Antibody mutations against the EFR1 family ferrodoxin of Clostridium beijerinckii

Target sequence: MIIEEDTILYFSGTGNSLQVANDIARELGNFNLCEITSLVAKEKIKIEGKTLGIVFPVIYNRLPLVVERITKKLEINKDTYVFAVATHGGTPAEVLNKLKKLLQNNNIMLNSGFLLHMPLNNIFAFRSISIEKQNKIFQKKNIK

Starting antibody Fv, numbered sequentially along each chain: VH: EVQLVESGGGLVQPGGSLRLSCAASGFTEGYDAFHWVRQAPGKGLEWVASIRGWTGRISYADSVKGRFTISADTSKNTAYLQMNSLRAEDTAVYYCARVGKFGIEYWGQGTLVTVSS VL: DIQMTQSPSSLSASVGDRVTITCRASQSVNYNLAWYQQKPGKAPKLLIYSATYLQSGVPSRFSGSRSGTDFTLTISSLQPEDFATYYCQQTFLSPRTFGQGTKVEIK

Predicted complex (target, then binder):
């Protein structure tokens, strides 16, 4: 499977991550919004966009299993910028470090990661993405 | 002001060739993709081909594979469709579309290609 | 290839009516679906992108929705300028296939 556009892969346990993914896609424009559960049956997924986002909830202080599975199936161009957003209800965890390692095992660099405490109050941090180039938002990393 | 202008349509015999151009003007950014979409008289829209700005990836509809070639010249902000081995069923208005950000999408006015003896 | 089945093929309605057009994808396209309006002799005009987002300058009486592989374009109160043919297009994978179109006629 080849997805030609900039893409946000999301998993939405409680609906919060879908809302975040929608808000990011809207602020970045022209993003292919793709639910991770719809892709787990594929053996390989090539994403050819300039940017790949991975948006998911922290569930029981862990990376969701479907997010772990998809990391093994992804193929991207070496210049693709990869970011992740983990949504959480109050106890952040090392899920972004776990994701970074899983992606590294598949030769993918995680360029930036964000932990968002829900309810979502940080939509204005993503507004600058649509006005500014991707590099500016990723320079203001919020990794915890 | 943003414009897309198609040109190069006309009357051609079966087995002949035409080259369509799609000249883009008024754009301040690079393109995500150019698409060619055609519409036979009284019929619906048919996607024909695309070229991606970032990767250069090219895709074709099965109905035109091997006969049509899409290309782009970024220095001229122009996309092309080389149509060879034309058939009567290729008779259509050919539109180009340029995909931008935030659902922004521009279409040209179309150019008519008629394939007839 | 992903097939887009659009229904109805045509309909007649009065000004002020609620009009609903449906489009079904043969496999999942997620939210990657566009709706176009085309008037006779004109190029198509993008109305809805990403299944639910209204394009800038499009009247708010137009809306799009998704339920699985089923997509709906709704015109909440039909106006005389809405006489046109409407197309869906999946924008997920190449080839970027269109539905066959729905002609909306004003009574």
């Amino acid at each position: 499977m080849i997805i030609e556009e900039d893409t946000i892969l999301y998993f939405s346990g409680t609906g919060n991550s879908l809302q975040v993914a929608n808000d990011i896609a809207r602020e970045l424009g022209n993003f292919n919004l793709c639910e991770i559960t719809s892709l787990v049956a594929k053996e390989k997924i090539k994403i050819e966009g300039k940017t790949l986002g991975i948006v998911f909830p922290v569930i029981y202080n862990r990376l969701p299993l479907v997010v772990e599975r998809i990391t093994k199936k992804l193929e991207i161009n070496k210049d693709t910028y990869v970011f992740a957003v983990a949504t959480h209800g109050g106890t952040p965890a090392e899920v972004l470090n776990k994701l970074k390692k899983l992606l590294q095992n598949n030769n993918i660099m995680l360029n930036s990661g964000f932990l968002l405490h829900m309810p979502l109050n940080n939509i204005f941090a993503f507004r600058s993405i649509s006005i500014e180039k991707q590099n500016k938002i990723f320079q203001k990393k919020n990794i915890k | 002001e943003v414009q897309l202008v198609e040109s190069g349509g006309g009357l051609v015999q079966p087995g002949g060739s035409l080259r369509l151009s799609c000249a883009a003007s008024g754009f301040t950014e690079g393109y995500d993709a150019f698409h060619w979409v055609r519409q036979a008289p009284g019929k619906g829209l048919e996607w024909v081909a695309s070229i991606r700005g970032w990767t250069g990836r090219i895709s074709y509809a099965d109905s035109v594979k091997g006969r049509f070639t899409i290309s782009a010249d970024t220095s001229k902000n122009t996309a092309y469709l080389q149509m060879n081995s034309l058939r009567a069923e290729d008779t259509a208005v050919y539109y180009c579309a340029r995909v931008g950000k935030f659902g922004i999408e521009y279409w040209g006015q179309g150019t008519l290609v008629t394939v007839s003896s | 290839d992903i097939q887009m089945t659009q229904s109805p093929s045509s309909l007649s309605a009065s000004v002020g009516d609620r009009v609903t057009i449906t489009c079904r994808a043969s496999q999942s396209v997620n939210y990657n679906l566009a709706w176009y309006q085309q008037k006779p002799g004109k190029a198509p005009k993008l109305l809805i992108y990403s299944a639910t987002y209204l394009q800038s300058g499009v009247p708010s009486r137009f809306s799009g929705s998704r339920s699985g592989t089923d997509f709906t374009l709704t015109i909440s109160s039909l106006q005389p300028e809405d006489f046109a043919t409407y197309y869906c297009q999946q924008t997920f994978l190449s080839p970027r296939t269109f539905g066959q179109g729905t002609k909306v006629e004003i009574k």

All structures and outcomes here are computational predictions, judged at the binding interface, and none is a measurement.

1. Problem: What does heavy-chain V99G, in CDR-H3, do to the starting design? Solution: It brings a large predicted loss and is dropped. Valine only grazes target N30, yet the glycine mutant cannot be placed reliably on the target. That contact explains little; valine may instead support the loop's shape.

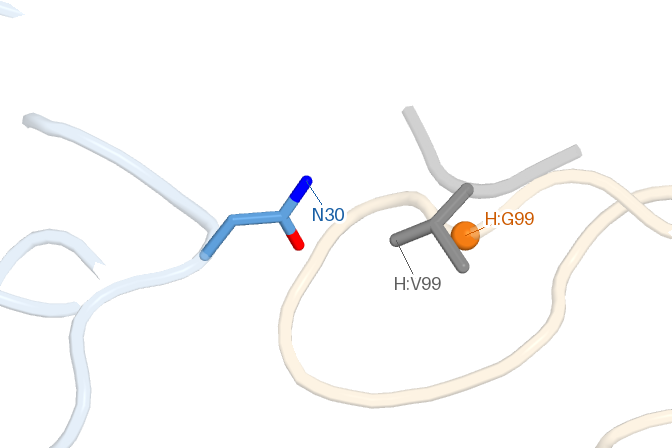
Heavy-chain V99G near target N30, overlaid on the earlier pose, with the old side chain gray, the new orange and target residues blue. Each close-up shows one of several predicted models, with close polar atoms joined by dashes; the text follows the consensus of the predictions, so the two can differ.

2. Problem: How does heavy-chain R57W/F102S fare? Solution: It ranks far worse and is discarded. In CDR-H2, R57 lies against target I2 and E4 and forms a salt bridge with E48; in CDR-H3, F102 covers target E27, L28 and G29. The mutant has no trustworthy pose. Losing the charge, the ring or both could be responsible.

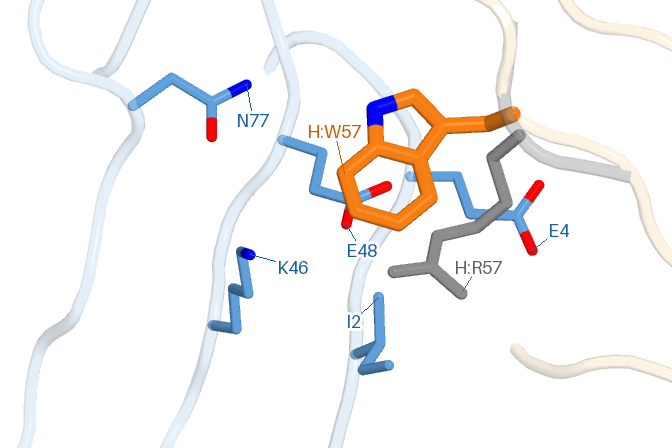
Heavy-chain R57W, overlaid on the earlier pose, with target I2, E4, K46 and E48.

3. Problem: What follows from light-chain Y53F, in CDR-L2? Solution: Computed binding holds level, so the incumbent stays. Both rings rest against target R26, suggesting that the hydroxyl adds little.

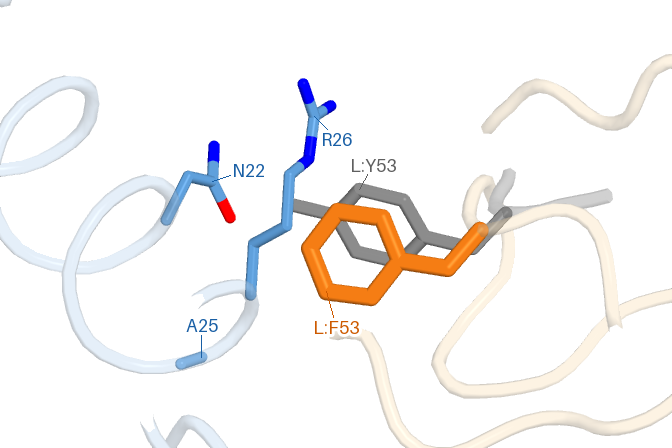
Light-chain Y53F with target N22, A25 and R26.

4. Problem: What is the effect of heavy-chain I104M, in CDR-H3? Solution: A predicted gain makes this mutant the incumbent. Neither side chain touches the target consistently, but heavy-chain K101 now meets target G29 and hydrogen-bonds to the backbone of E27 and N30. Flexible methionine may help indirectly by letting the loop settle.

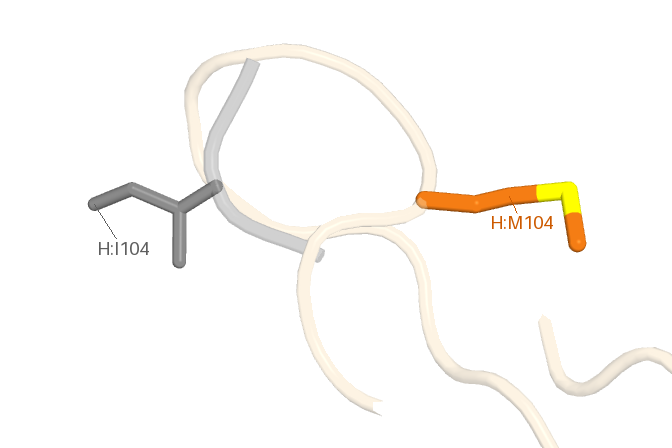
Heavy-chain I104M, with the old binder overlaid on the new pose and no target residue close enough to draw.

5. Problem: How does light-chain Y31L, in CDR-L1, compare with the incumbent? Solution: It ranks about the same and is not kept. Tyrosine contacts target L18, whereas leucine contacts target L33, apparently an even trade of hydrophobic partners.

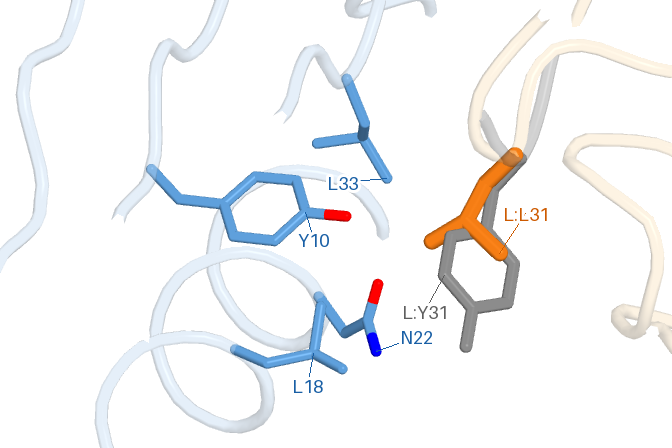
Light-chain Y31L with target Y10, L18, N22 and L33.

6. Problem: What happens with heavy-chain D32E, in CDR-H1? Solution: Predicted binding is essentially unchanged, and aspartate stays. It brushes target N30, and the longer glutamate also brushes target K50. Heavy-chain G100 gains a backbone hydrogen bond to target N30 and light-chain N30 meets target L33, without evident benefit.

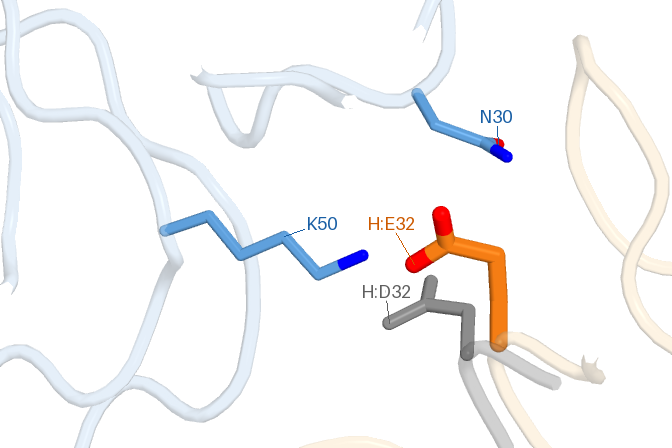
Heavy-chain D32E with target N30 and K50.

7. Problem: Where does light-chain T91K/F92Y, in CDR-L3, rank? Solution: It ranks worse and is set aside. Position 91 only skims target E5 and N32, so lysine finds no salt bridge. Y92 retains the backbone hydrogen bond to target N32 and contact with C34, but loses F92's packing against target I3 and N32. Heavy-chain K101 also loses its contacts. Weaker packing may contribute, though neither mutation is tested alone.

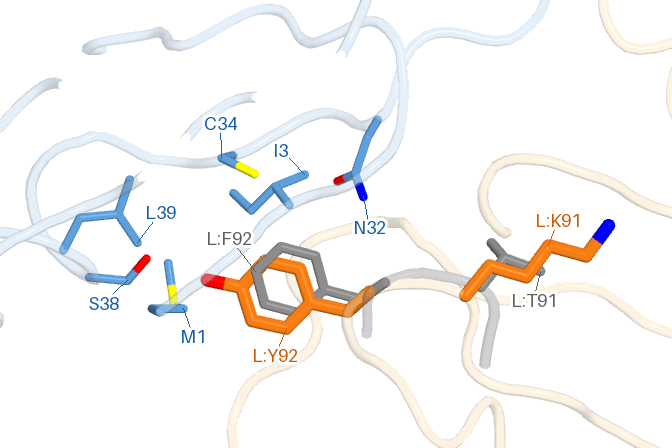
Light-chain T91K/F92Y with target M1, I3, N32 and C34.

8. Problem: What comes of light-chain N30A, in CDR-L1? Solution: Computed binding scarcely moves, and the incumbent stands. Asparagine leans on target C34 and hydrogen-bonds to the E35 backbone, while alanine only grazes target L33, C34 and E35. The amide's contacts seem dispensable.

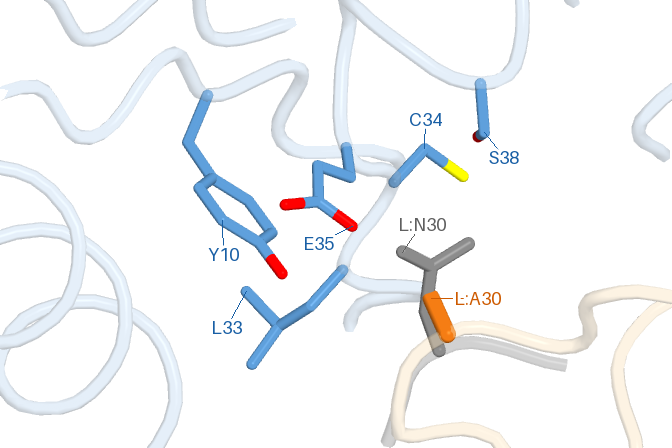
Light-chain N30A with target L33, C34 and E35.

9. Problem: How does heavy-chain W54Y, in CDR-H2, perform? Solution: It ranks level with the incumbent and is not adopted. Tryptophan lies against target K50 and D79, tyrosine against G49 and K50. Either ring appears adequate beside the lysine's hydrocarbon stem.

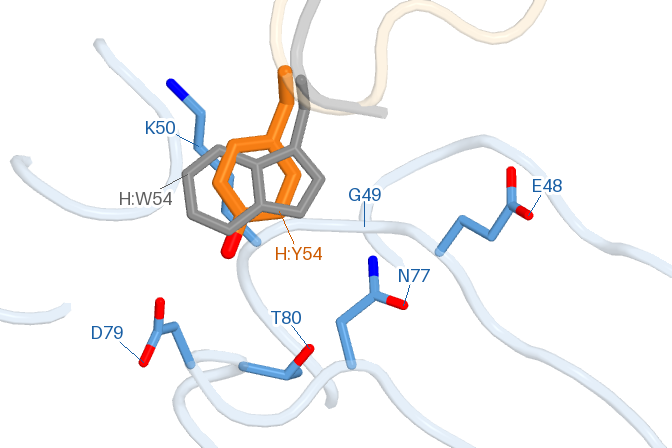
Heavy-chain W54Y with target G49, K50 and D79.

10. Problem: What does heavy-chain R57G do? Solution: Computed binding goes down, so arginine stays. Glycine gives up the salt bridge to target E48 and the packing against I2 and E4. Heavy-chain R52 also loses its salt bridge to target E5, and light-chain N32 its hydrogen bond to target N32; a new bond from light-chain N30 to target Y10 does not compensate. A long cation seems to suit this acidic patch, despite nearby target K46.

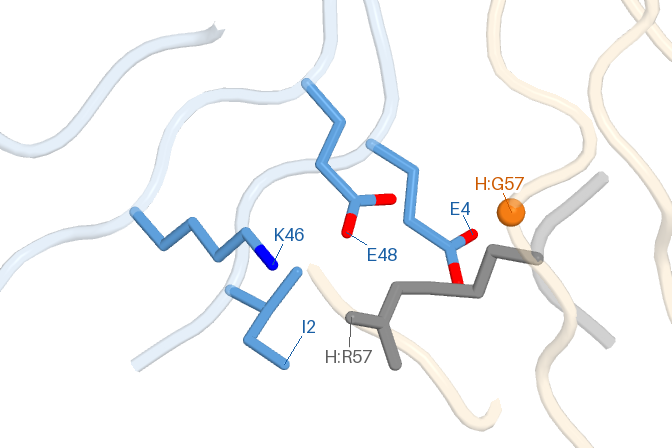
Heavy-chain R57G with target I2, E4, K46 and E48.

11. Problem: What is the result of light-chain N30D? Solution: It is predicted to improve binding and becomes the incumbent. Aspartate keeps the hydrogen bond to the target E35 backbone, shifts its packing from C34 to Y10 and L33, and hydrogen-bonds to Y10. Since alanine made no difference, the benefit plausibly comes from these new contacts outweighing repulsion from target E35.

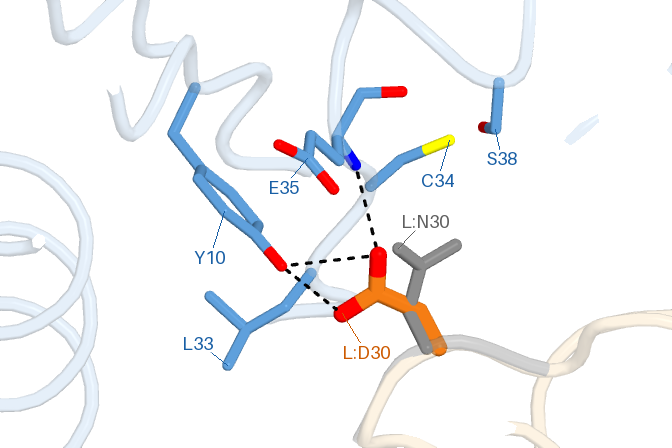
Light-chain N30D with target Y10, L33, C34 and E35.

12. Problem: How does light-chain Y53D/R96K fare? Solution: Computed binding goes up, and both mutations are carried forward. Y53 rests on target N22 and R26; aspartate keeps only R26 but adds a salt bridge to it. In CDR-L3, R96 pairs with target E4 and E5, lysine with E5 alone. Heavy-chain G100 gains a backbone hydrogen bond to target N30. The new charge pair is a plausible cause, but neither mutation is isolated.

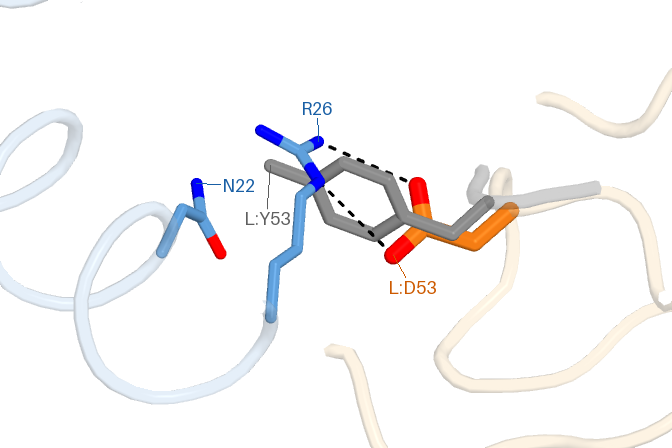
Light-chain Y53D with target N22 and R26.

13. Problem: What about heavy-chain E29V, in CDR-H1, with light-chain T91L? Solution: There is no clear predicted change, so neither is retained. Valine loses glutamate's glancing touch on target N142, and leucine, like threonine, only skims target E5 and N32. Heavy-chain D32, G100 and G103 lose hydrogen bonds to target N30, while heavy-chain K101 meets target L28 and light-chain N32 gains a hydrogen bond to target N32. These shifts may cancel out.

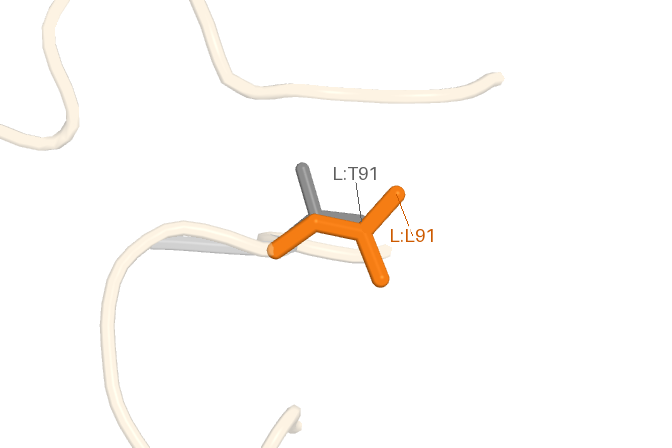
Light-chain T91L, with no target residue close enough to draw.

14. Problem: How does heavy-chain T55H with light-chain N32V compare? Solution: The pair is predicted to impair binding severely and is dropped. In CDR-H2, T55 sits against target E48; in CDR-L1, N32 contacts target N32 and hydrogen-bonds to the L33 backbone. No dependable pose emerges for the mutant. Histidine may crowd its site, and valine's side chain cannot hydrogen-bond, but their effects cannot be separated.

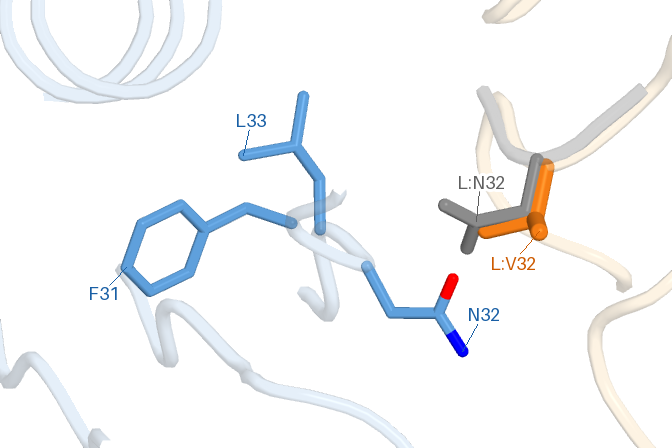
Light-chain N32V, overlaid on the earlier pose, with target F31, N32 and L33.

The best design carries heavy-chain I104M and light-chain N30D/Y53D/R96K. It ranks far better than the start, and its interface is predicted with confidence.

Final sequence: VH: EVQLVESGGGLVQPGGSLRLSCAASGFTEGYDAFHWVRQAPGKGLEWVASIRGWTGRISYADSVKGRFTISADTSKNTAYLQMNSLRAEDTAVYYCARVGKFGMEYWGQGTLVTVSS VL: DIQMTQSPSSLSASVGDRVTITCRASQSVDYNLAWYQQKPGKAPKLLIYSATDLQSGVPSRFSGSRSGTDFTLTISSLQPEDFATYYCQQTFLSPKTFGQGTKVEIK

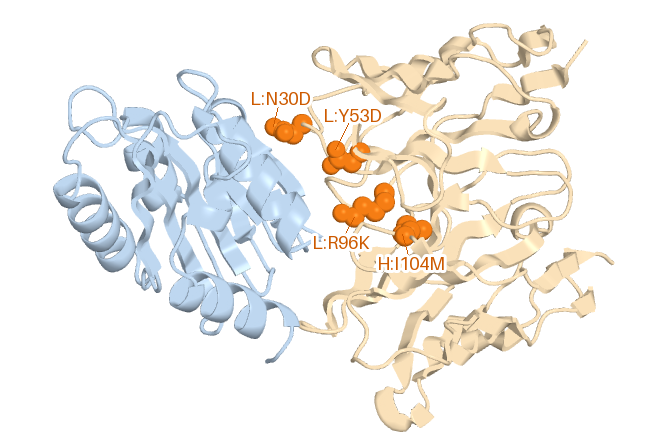
The final complex, with the target pale blue, the binder pale orange and side chains that differ from the start as orange spheres.

For this target, the predictions favor cations facing its acidic E4, E5 and E48, supplied by heavy-chain R52 and R57 and light-chain K96. They favor light-chain aspartate at 30, bonding to target Y10 and the E35 backbone, and, alongside R96K, at 53, opposite target R26. Light-chain F92 and L93 provide hydrophobic cover for target M1 and I3, and heavy-chain F102 for R26 and G29. The CDR-H3 backbone hydrogen-bonds to target N30, apparently helped by heavy-chain V99 and M104.

Either tested ring serves at heavy-chain 54, and tyrosine or leucine at light-chain 31. The predictions disfavor glycine at heavy-chain 99 or 57 and, as pairs, heavy-chain R57W/F102S, light-chain T91K/F92Y, and heavy-chain T55H with light-chain N32V.